# Side-chain swaps in a minibinder for prolyl aminopeptidase

The target is prolyl aminopeptidase from Bacillales.

Target sequence: MWTQQIINTKRGTFEIFTKGNGEPLCITHHYSQFNETGDYFANVFTATHRVFLINLRNAGNSAKANSEKELSMIETVHDLEAIREALHLPIWHFAGHSTGGMLGLLYAITYPNSLQSLALAGAAASNYTETPFCIYHPTHPQFHYMQKLIEN

Starting binder: GKSFRELLEELADLMNEFAAMQGEEEPFLTDEEKAEIIEIAEDKYGVEDGDEEAEEKGIQLLPAFEAALRPVDEDPETAIVVIPVEPFRLPQ

In silico complex, binder last:
Amino acid sequence: MWTQQIINTKRGTFEIFTKGNGEPLCITHHYSQFNETGDYFANVFTATHRVFLINLRNAGNSAKANSEKELSMIETVHDLEAIREALHLPIWHFAGHSTGGMLGLLYAITYPNSLQSLALAGAAASNYTETPFCIYHPTHPQFHYMQKLIEN
Amino acid sequence: GKSFRELLEELADLMNEFAAMQGEEEPFLTDEEKAEIIEIAEDKYGVEDGDEEAEEKGIQLLPAFEAALRPVDEDPETAIVVIPVEPFRLPQ
């Protein structure tokens, strides 16, 4: 079971679910409303990280948007940064699936000093048929690096 | 080579192409959001101020992100790509 909390930030209140131990890791994606049962993607990371699974603005018990602009990708990135600050985390990892992975890329571009690493699933599919880029492929140069990030 | 702005514009376009491949009817970034992100990033990486060290970090970072997003005609059954961000931290 994931532990629920409500976090007050300078940008509003956000509902967060936490599970696991280790280095902090942020997970979220659009169109989801998370609860104490977690998320199939996020559950993978709880074995090696202290995972923060975040309900974005308008999701669950998080703050409501007052305008469409507050739901834009860059405003969502600012919300995530405010959550990191309110949790008193000097740095964290980000993991994302599909469009959640692209949100992670925007976060890293906007706040490169706030993220230690990104793990992107479903965002790099086009690369694997041409190179041994698949990080779960045992011969991939980064296979052991990915296992190390998951364990830390 | 390509400028910081060119790299960022290419990455934003690739994000929208990826979203379209996933069946999204709306772009991941609207034209207005693209313009906003470019303005924020150019300021943060010191492009207009001639901060060569910060700008170079951005020029190194953006191709790594583009490499994580590839042409949309590939099989989406996928591994996880891990990108270390820490090497690209901006000076204070």
């Amino acid at each position: 079971m994931w532990t629920q909390q409500i976090i007050n930030t300078k940008r509003g209140t956000f509902e967060i679910f936490t599970k696991g131990n280790g280095e902090p890791l942020c997970i979220t994606h659009h169109y989801s409303q998370f609860n104490e049962t977690g998320d199939y993607f996020a559950n993978v990371f709880t074995a090696t990280h202290r995972v923060f699974l975040i309900n974005l603005r308008n999701a669950g018990n998080s703050a409501k948007a007052n305008s469409e602009k507050e739901l834009s990708m860059i405003e969502t990135v600012h919300d995530l940064e405010a959550i990191r600050e309110a949790l008193h985390l000097p740095i964290w990892h980000f993991a994302g699936h599909s469009t959640g992975g692209m949100l992670g890329l925007l976060y890293a571009i906007t706040y490169p000093n706030s993220l230690q690493s990104l793990a992107l699933a479903g965002a790099a599919a086009s690369n694997y048929t041409e190179t041994p880029f698949c990080i779960y492929h045992p011969t991939h140069p980064q296979f052991h690096y990915m296992q190390k990030l998951i364990e830390n | 080579g390509k400028s910081f702005r060119e790299l960022l514009e290419e990455l934003a376009d690739l994000m929208n192409e990826f979203a379209a491949m996933q069946g999204e009817e709306e772009p991941f970034l609207t034209d207005e959001e693209k313009a906003e992100i470019i303005e924020i990033a150019e300021d943060k990486y010191g492009v207009e101020d001639g901060d060569e060290e910060a700008e170079e970090k951005g020029i190194q970072l953006l191709p790594a992100f583009e490499a994580a997003l590839r042409p949309v005609d590939e099989d989406p059954e996928t591994a996880i790509v891990v990108i270390p961000v820490e090497p690209f931290r901006l000076p204070q």

Every structure and binding effect here is predicted from modelled interfaces, and none has been measured.

## Variant 1

Does Met15His loosen the binder's hold compared with the reference, the best design so far and for now the starting one?

Result: Yes, the predicted hold is greatly reduced. Met15, in the binder's first helix, lies against the target's Met102, Leu105 and Leu106. With histidine, the binder cannot be placed reliably. A rigid, polar ring probably suits this greasy patch less than flexible methionine does.

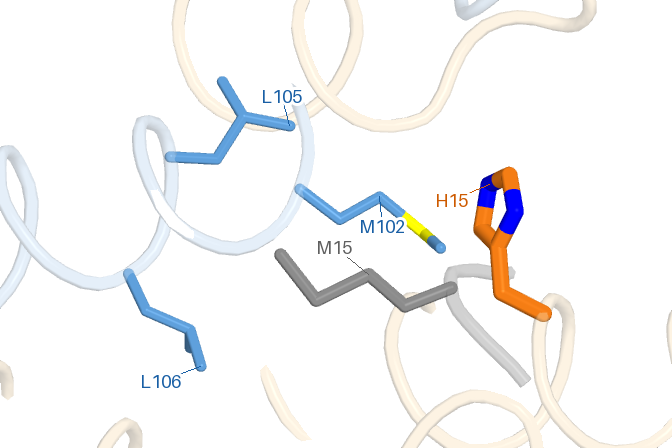
Met15His overlaid on the reference pose by Met102, Leu105 and Leu106, with the old side chain gray, the new one orange and target residues blue. The close-ups each come from a single predicted structure, whose polar contacts are dashed; the text counts only contacts that most of the models share.

## Variant 2

What happens to binding with Phe28Tyr, Ala68Gly and Glu74Arg?

Result: Predicted binding gets much weaker, and no dependable arrangement emerges. The binder's loop residue Phe28 normally nestles among the target's Met73, Thr99, Met102 and Leu106, where an added hydroxyl could be costly to bury. Ala68 and Glu74 only graze the target, but glycine may also loosen the binder's third helix.

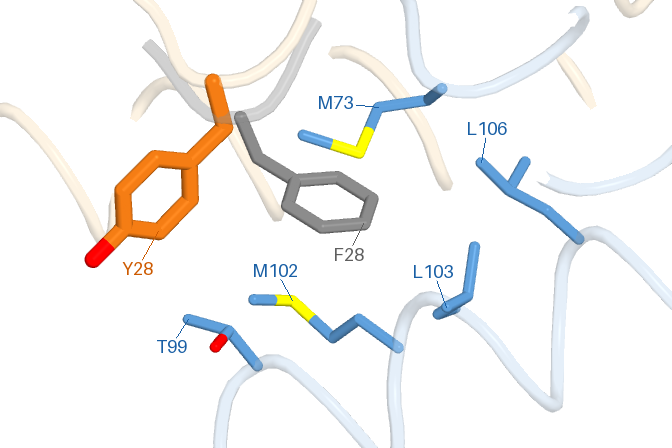
Phe28Tyr overlaid on the reference pose near target Met73, Thr99, Met102 and Leu106.

## Variant 3

Does the variant with Lys44Pro, Ala64Phe and Pro71Val bind more tightly than the reference?

Result: No, it is predicted to bind far less tightly, and in a different orientation. Binder position 44 leaves the target's Thr110 for Tyr145. Positions 64 and 71, previously uninvolved, both reach the target's Phe45 and its surroundings. Proline may disrupt the second helix, and the new hydrophobic contacts evidently do not compensate.

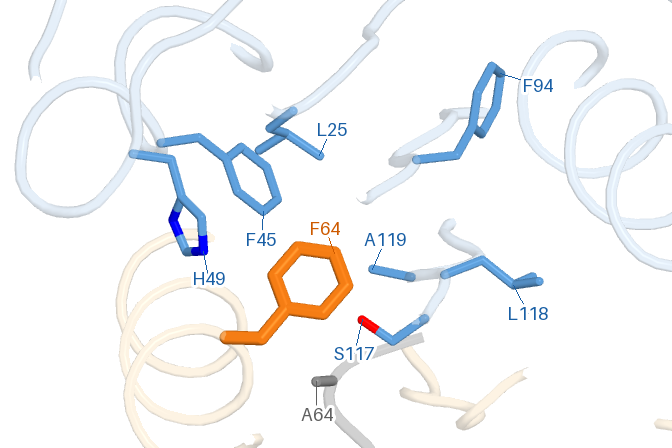
Ala64Phe near target Leu25, Phe45, His49 and Leu118, with the old binder overlaid on the new pose.

## Variant 4

Which way does affinity move with Thr78His, Ile80Val and Phe88Asn?

Result: Predicted affinity stays about level, and the reference is kept. His78 loses threonine's hydrogen bond to the backbone of target Gly122, Val80 trades target Ala119 for Tyr128, and Asn88 gives up a faint touch on target Pro112. These binder loop positions seem tolerant, though gains elsewhere as the binder resettles may mask losses.

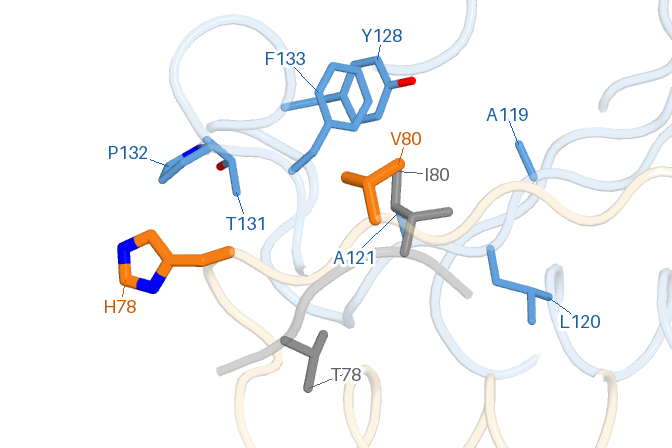
Ile80Val and Thr78His near target Ala119, Leu120, Ala121 and Tyr128.

## Variant 5

Is the variant with Ala19Asn, Leu69Asp and Thr78Val a stronger or a weaker binder?

Result: A much weaker one in the prediction, with no trustworthy placement. The binder's Leu69 rests on the target's Leu105, so aspartate would put a charge against a nonpolar surface. That is a likelier culprit than losing Thr78's hydrogen bond, which variant 4 tolerated. Asn19, beside the target's Met102, may contribute too.

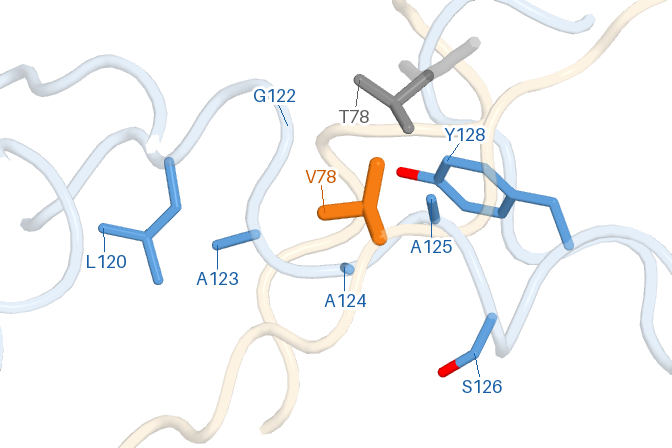
Thr78Val overlaid on the reference pose near target Gly122, Ala123 and Tyr128.

## Variant 6

Do Phe18Val, Leu29Val and Val82Tyr reduce the binder's hold?

Result: Yes, the modelled hold drops sharply. Binder position 18 leaves the target's Ser98 and Met102, and position 29 leaves Met73, while Tyr82 keeps valine's contact with target Ala119. The binder also moves, losing its hydrogen bond from Tyr45 to target Ile109. Both new valines may be too short to reach the old partners.

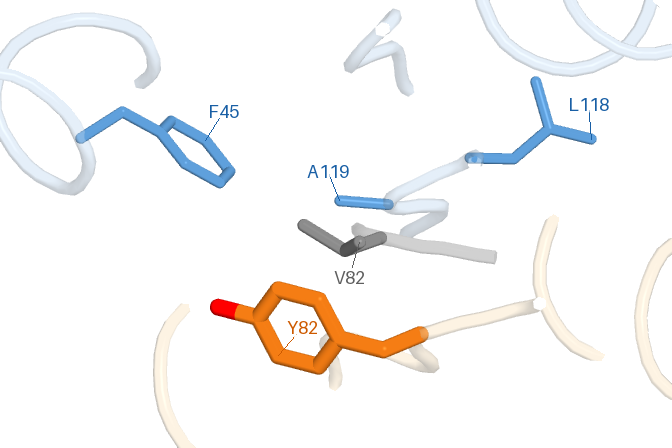
Val82Tyr near target Phe45, Leu118 and Ala119, with the old binder overlaid on the new pose.

## Variant 7

What becomes of binding with Lys44Phe, Ala68Phe and Pro84Tyr?

Result: It is predicted to weaken greatly. All the new rings find target partners: Phe44 meets Pro112 and Asn113, Phe68 meets Gly101, Met102 and Leu105, and Tyr84 meets Ser117. However, the binder's Met15 loses target Leu105 and its Phe28 loses target Met102. Phe68 may be crowding a patch that was already well filled.

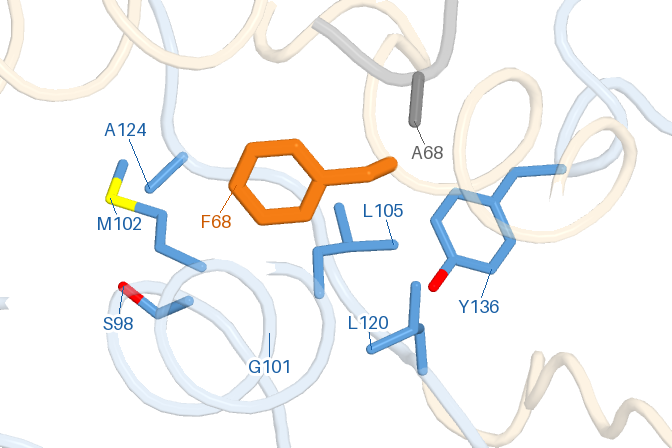
Ala68Phe near target Gly101, Met102 and Leu105.

## Variant 8

Do Phe65Trp, Leu69Trp and Arg89Tyr give tighter binding than the reference?

Result: No, predicted binding is far looser, and the binder finds no convincing position. Its Phe65 fits among the target's Leu105, Ala108, Ile109 and Leu118, with Leu69 sharing Leu105 one helical turn away. Two tryptophans plausibly overfill that space, although replacing Arg89, which lies against target Asn113, may also matter.

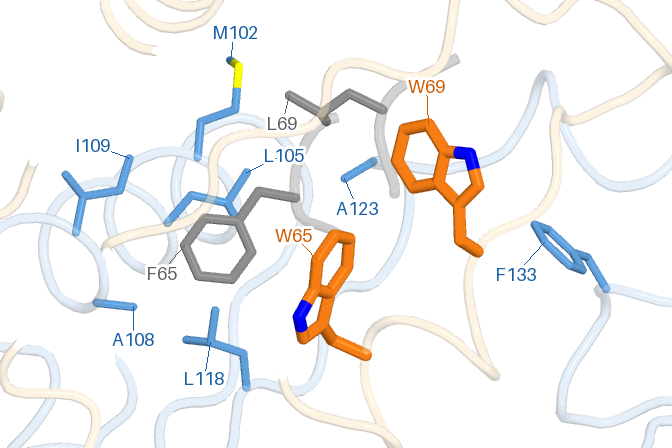
Leu69Trp and Phe65Trp overlaid on the reference pose near target Leu105, Ala108, Ile109 and Leu118.

## Variant 9

In which direction does affinity move with Arg89Leu alone?

Result: Downward, by prediction. This residue in the binder's tail switches from the target's Asn113 to Pro112. The whole binder adjusts, and its distant Glu33 loses a hydrogen bond to the backbone of target Met73. A long polar side chain seems to suit the spot beside Asn113 better than a hydrophobic one.

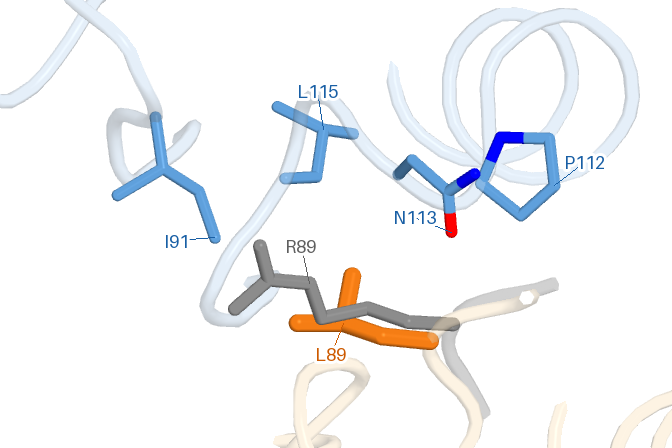
Arg89Leu near target Pro112, Asn113 and Leu115.

## Variant 10

Which better describes the variant with Leu29Val, Ala79Ser and Pro84Ala: stronger than the reference, or weaker?

Result: Far weaker in the model, with no reliable bound arrangement. In the reference, Leu29 contacts target Met73, Ala79 contacts target Tyr128, and Pro84 skims target Gln116 and Ser117. Leu29Val also appeared in variant 6, which casts suspicion on it, but losing proline's stiffness in the binder's strand could matter as well.

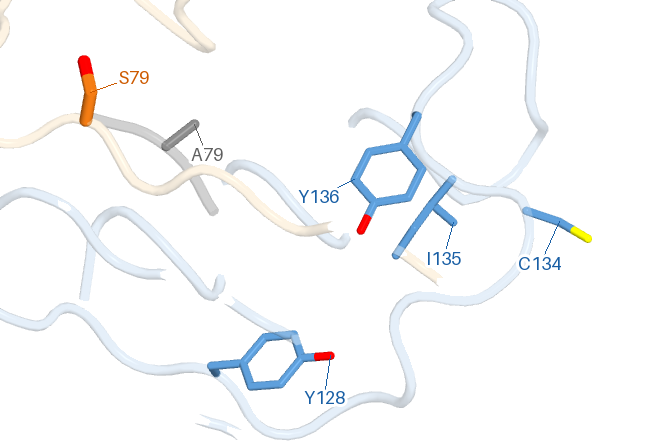
Ala79Ser near target Tyr128, Cys134, Ile135 and Tyr136.

## Variant 11

Does Val85Leu reduce how well the binder holds on?

Result: No, the predicted hold becomes firmer, and this variant becomes the reference. Just past the binder's strand, Leu85 keeps valine's backbone hydrogen bond to target Gln116 and its contacts with Leu115, Ser117 and Leu118. It now leans on Gln116 too, while leaving Ala108 and Pro112. The binder's Lys44 releases target Thr110 and, with Tyr45, reaches Pro112. The longer side chain may seat the binder better, though the mix of gains and losses leaves the cause uncertain.

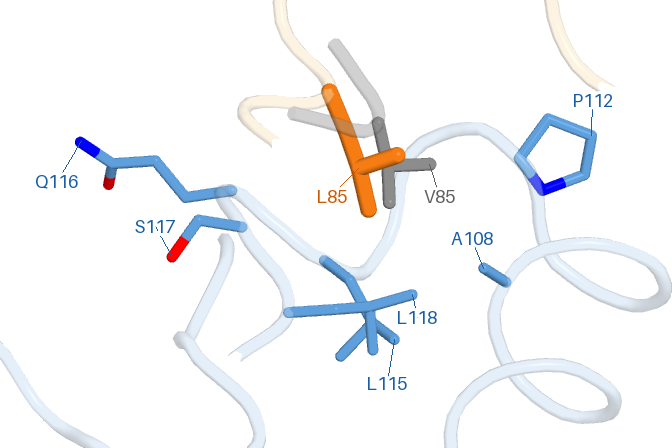
Val85Leu near target Ala108, Pro112, Leu115, Gln116, Ser117 and Leu118.

## Variant 12

What happens if Leu29Pro, Glu36Ser and Arg70Gln are added to the new reference?

Result: Predicted binding gets much weaker. Pro29 loses the target's Met73, Ser36 loses its Ile74, and Gln70 merely brushes its Ala124 and Ala125. Removing the binder's Glu36 should ease repulsion from target Glu75, but any relief seems outweighed by lost packing, including that of binder Phe65 against target Leu118.

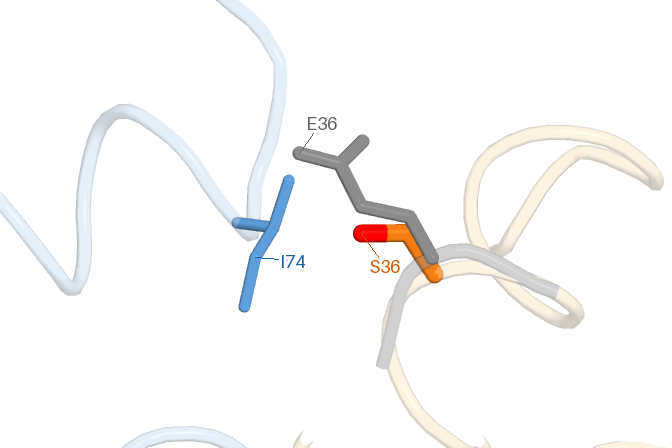
Glu36Ser beside target Ile74.

## Variant 13

Does the variant with Gln22Ser, Ala79Phe and Ile83Gln bind more tightly?

Result: No, far less tightly, according to the prediction. Ser22 no longer reaches target Ala123, and Phe79 makes only glancing contact despite its size. Gln83 loses the backbone hydrogen bond that paired the binder's strand with target Leu118. Isoleucine favors strand geometry, so replacing it may weaken that pairing indirectly.

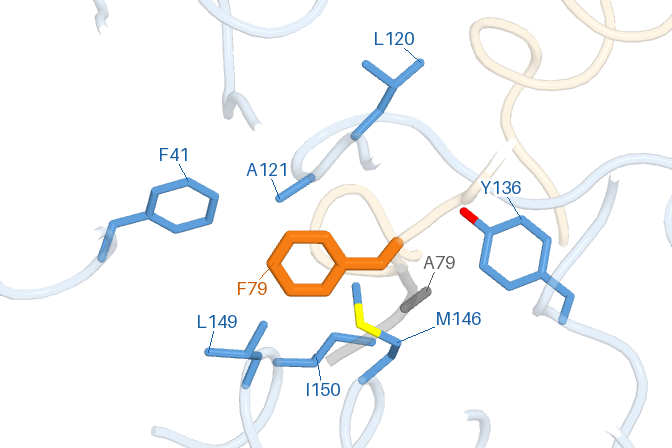
Ala79Phe near target Phe41, Leu120, Ala121 and Tyr136.

## Variant 14

Where does affinity go with Met15Lys, Tyr45Glu and Ile83Arg?

Result: Steeply downward in the prediction, with no credible placement. Charges replace the binder's Met15 against target Met102 and Leu105, its Tyr45 against target Pro112, and its Ile83 opposite target Leu118. Any of them could be costly to bury, and lysine's part would fit the dislike of polarity at position 15 suggested by variant 1.

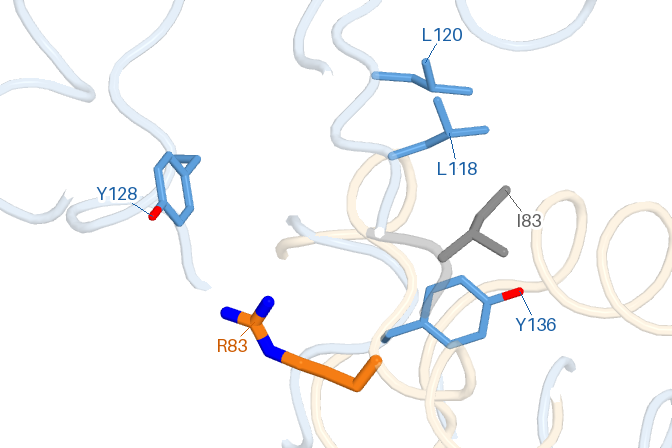
Ile83Arg overlaid on the reference pose near target Leu118, Leu120, Tyr128 and Tyr136.

## Variant 15

Do Leu62Met, Phe65Tyr and Leu85Met make a stronger binder or a weaker one?

Result: A much weaker one is predicted. Met62 lets go of the target's Ile109. Tyr65 and Met85 both lose target Leu118, although Met85 keeps its backbone hydrogen bond and picks up Ala108 and Pro112. Even conservative swaps appear to upset the fit here, perhaps because this nonpolar site offers tyrosine's hydroxyl no partner.

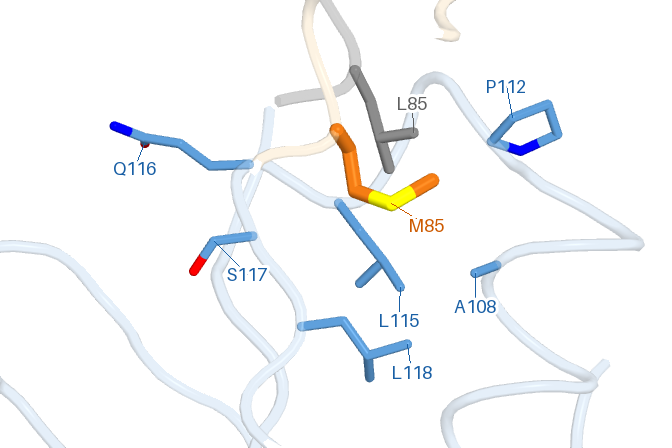
Leu85Met near target Ala108, Pro112, Leu115, Gln116, Ser117 and Leu118.

## Variant 16

Do Gly1Ser, Lys44Val and Phe88Tyr loosen the hold on the target?

Result: No, the modelled hold becomes firmer, and all three swaps pass into the reference. Ser1 stays clear of the target, Val44 keeps lysine's contact with target Pro112, and Tyr88 just grazes that proline. The binder's Met15 and Phe28 regain target Leu106, and Phe28 regains Thr99, while some contacts around the binder's strand lapse. Compact, nonpolar valine may suit Pro112, but no swap can be credited individually.

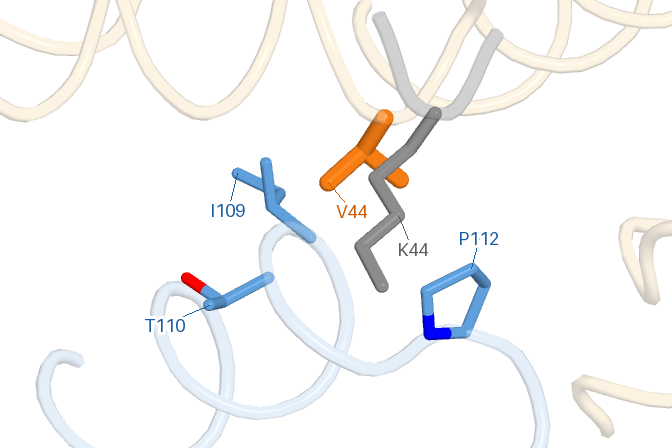
Lys44Val near target Ile109, Thr110 and Pro112.

## Variant 17

How does binding respond to Gly58Met, Phe65Leu and Val72Phe?

Result: It is predicted to weaken. Leu65 keeps the target's Leu105 and Ile109 but misses Ala108 and Leu118, suggesting that it underfills phenylalanine's place. Met58 only skims target Ile109, and Phe72 moves from target Ala125 to Leu120, Ala121 and Gly122. Meanwhile the binder's Ile37 and Ile40 slip off target Ile74.

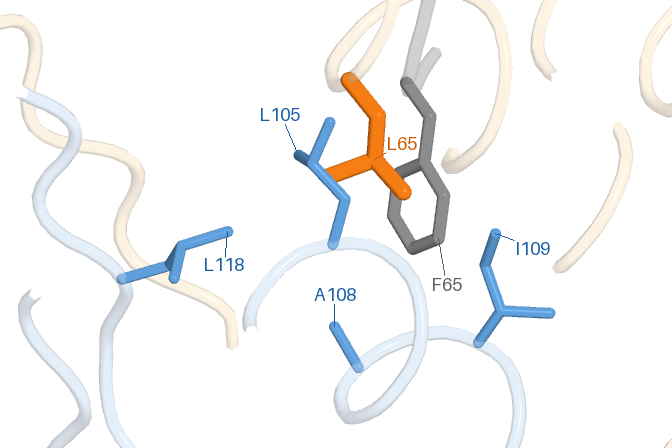
Phe65Leu near target Leu105, Ala108, Ile109 and Leu118.

## Variant 18

Does the variant with Leu61Asp, Phe65Leu and Ala68Glu bind more tightly than the reference?

Result: No, its predicted binding is far looser. Asp61 loses target Ile109, Glu68 loses a light touch on target Leu120, and Leu65 leaves its usual site for target Tyr128. The outcome is poorer than in variant 17, which also carries Phe65Leu, so the acidic side chains may be driving the third helix off its hydrophobic surface.

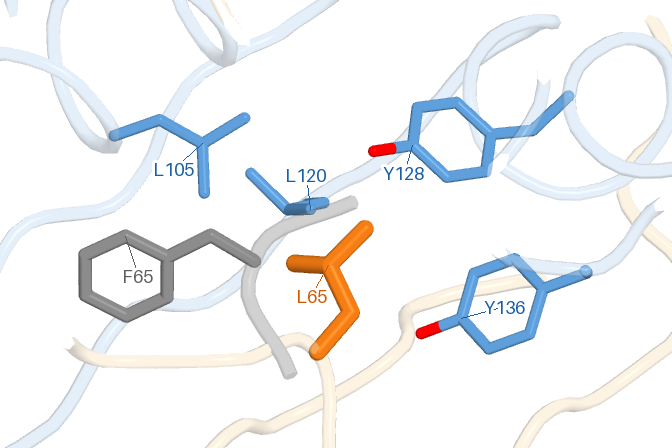
Phe65Leu near target Leu105, Leu120 and Tyr128, with the old binder overlaid on the new pose.

## The final design

The best design is variant 16, which carries Gly1Ser, Lys44Val, Val85Leu and Phe88Tyr. It is predicted to bind far better than the starting design, and its interface is modelled with confidence.

Final binder: SKSFRELLEELADLMNEFAAMQGEEEPFLTDEEKAEIIEIAEDVYGVEDGDEEAEEKGIQLLPAFEAALRPVDEDPETAIVVIPLEPYRLPQ

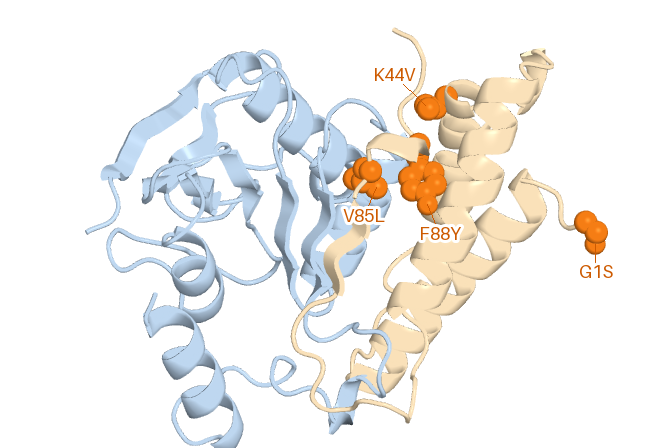
The whole final complex, with the target pale blue, the binder pale orange and side chains that differ from the start as orange spheres.

## What this target wants from a binder

The predictions favor closely fitted hydrophobic side chains against the target's helix from Thr99 to Ile109. The binder supplies Met15, Phe18 and Phe28 around target Met102, and Leu61, Leu62, Phe65 and Leu69 along target Leu105 and Ile109. Nearby, binder Leu29, Ile37 and Ile40 cover target Met73 and Ile74, flanked by a salt bridge from binder Glu36 to target Lys69.

They also favor backbone pairing of binder Val81, Ile83 and Leu85 with target Leu120, Leu118 and Gln116. Leucine is preferred to valine at binder position 85, and arginine to leucine at 89, beside target Asn113. Val44 and Tyr45 give nonpolar cover to target Pro112, while binder positions 78, 80 and 88 appear more forgiving.

The predictions argue against polar or charged side chains on the hydrophobic face, shortening binder residues 18 or 29, and adding bulky rings around 64 to 69. Every variant that replaces Phe65 fares worse, whether with a larger, smaller or more polar residue. Only the preferences at 15, 85 and 89 rest on single swaps, so the others are more tentative.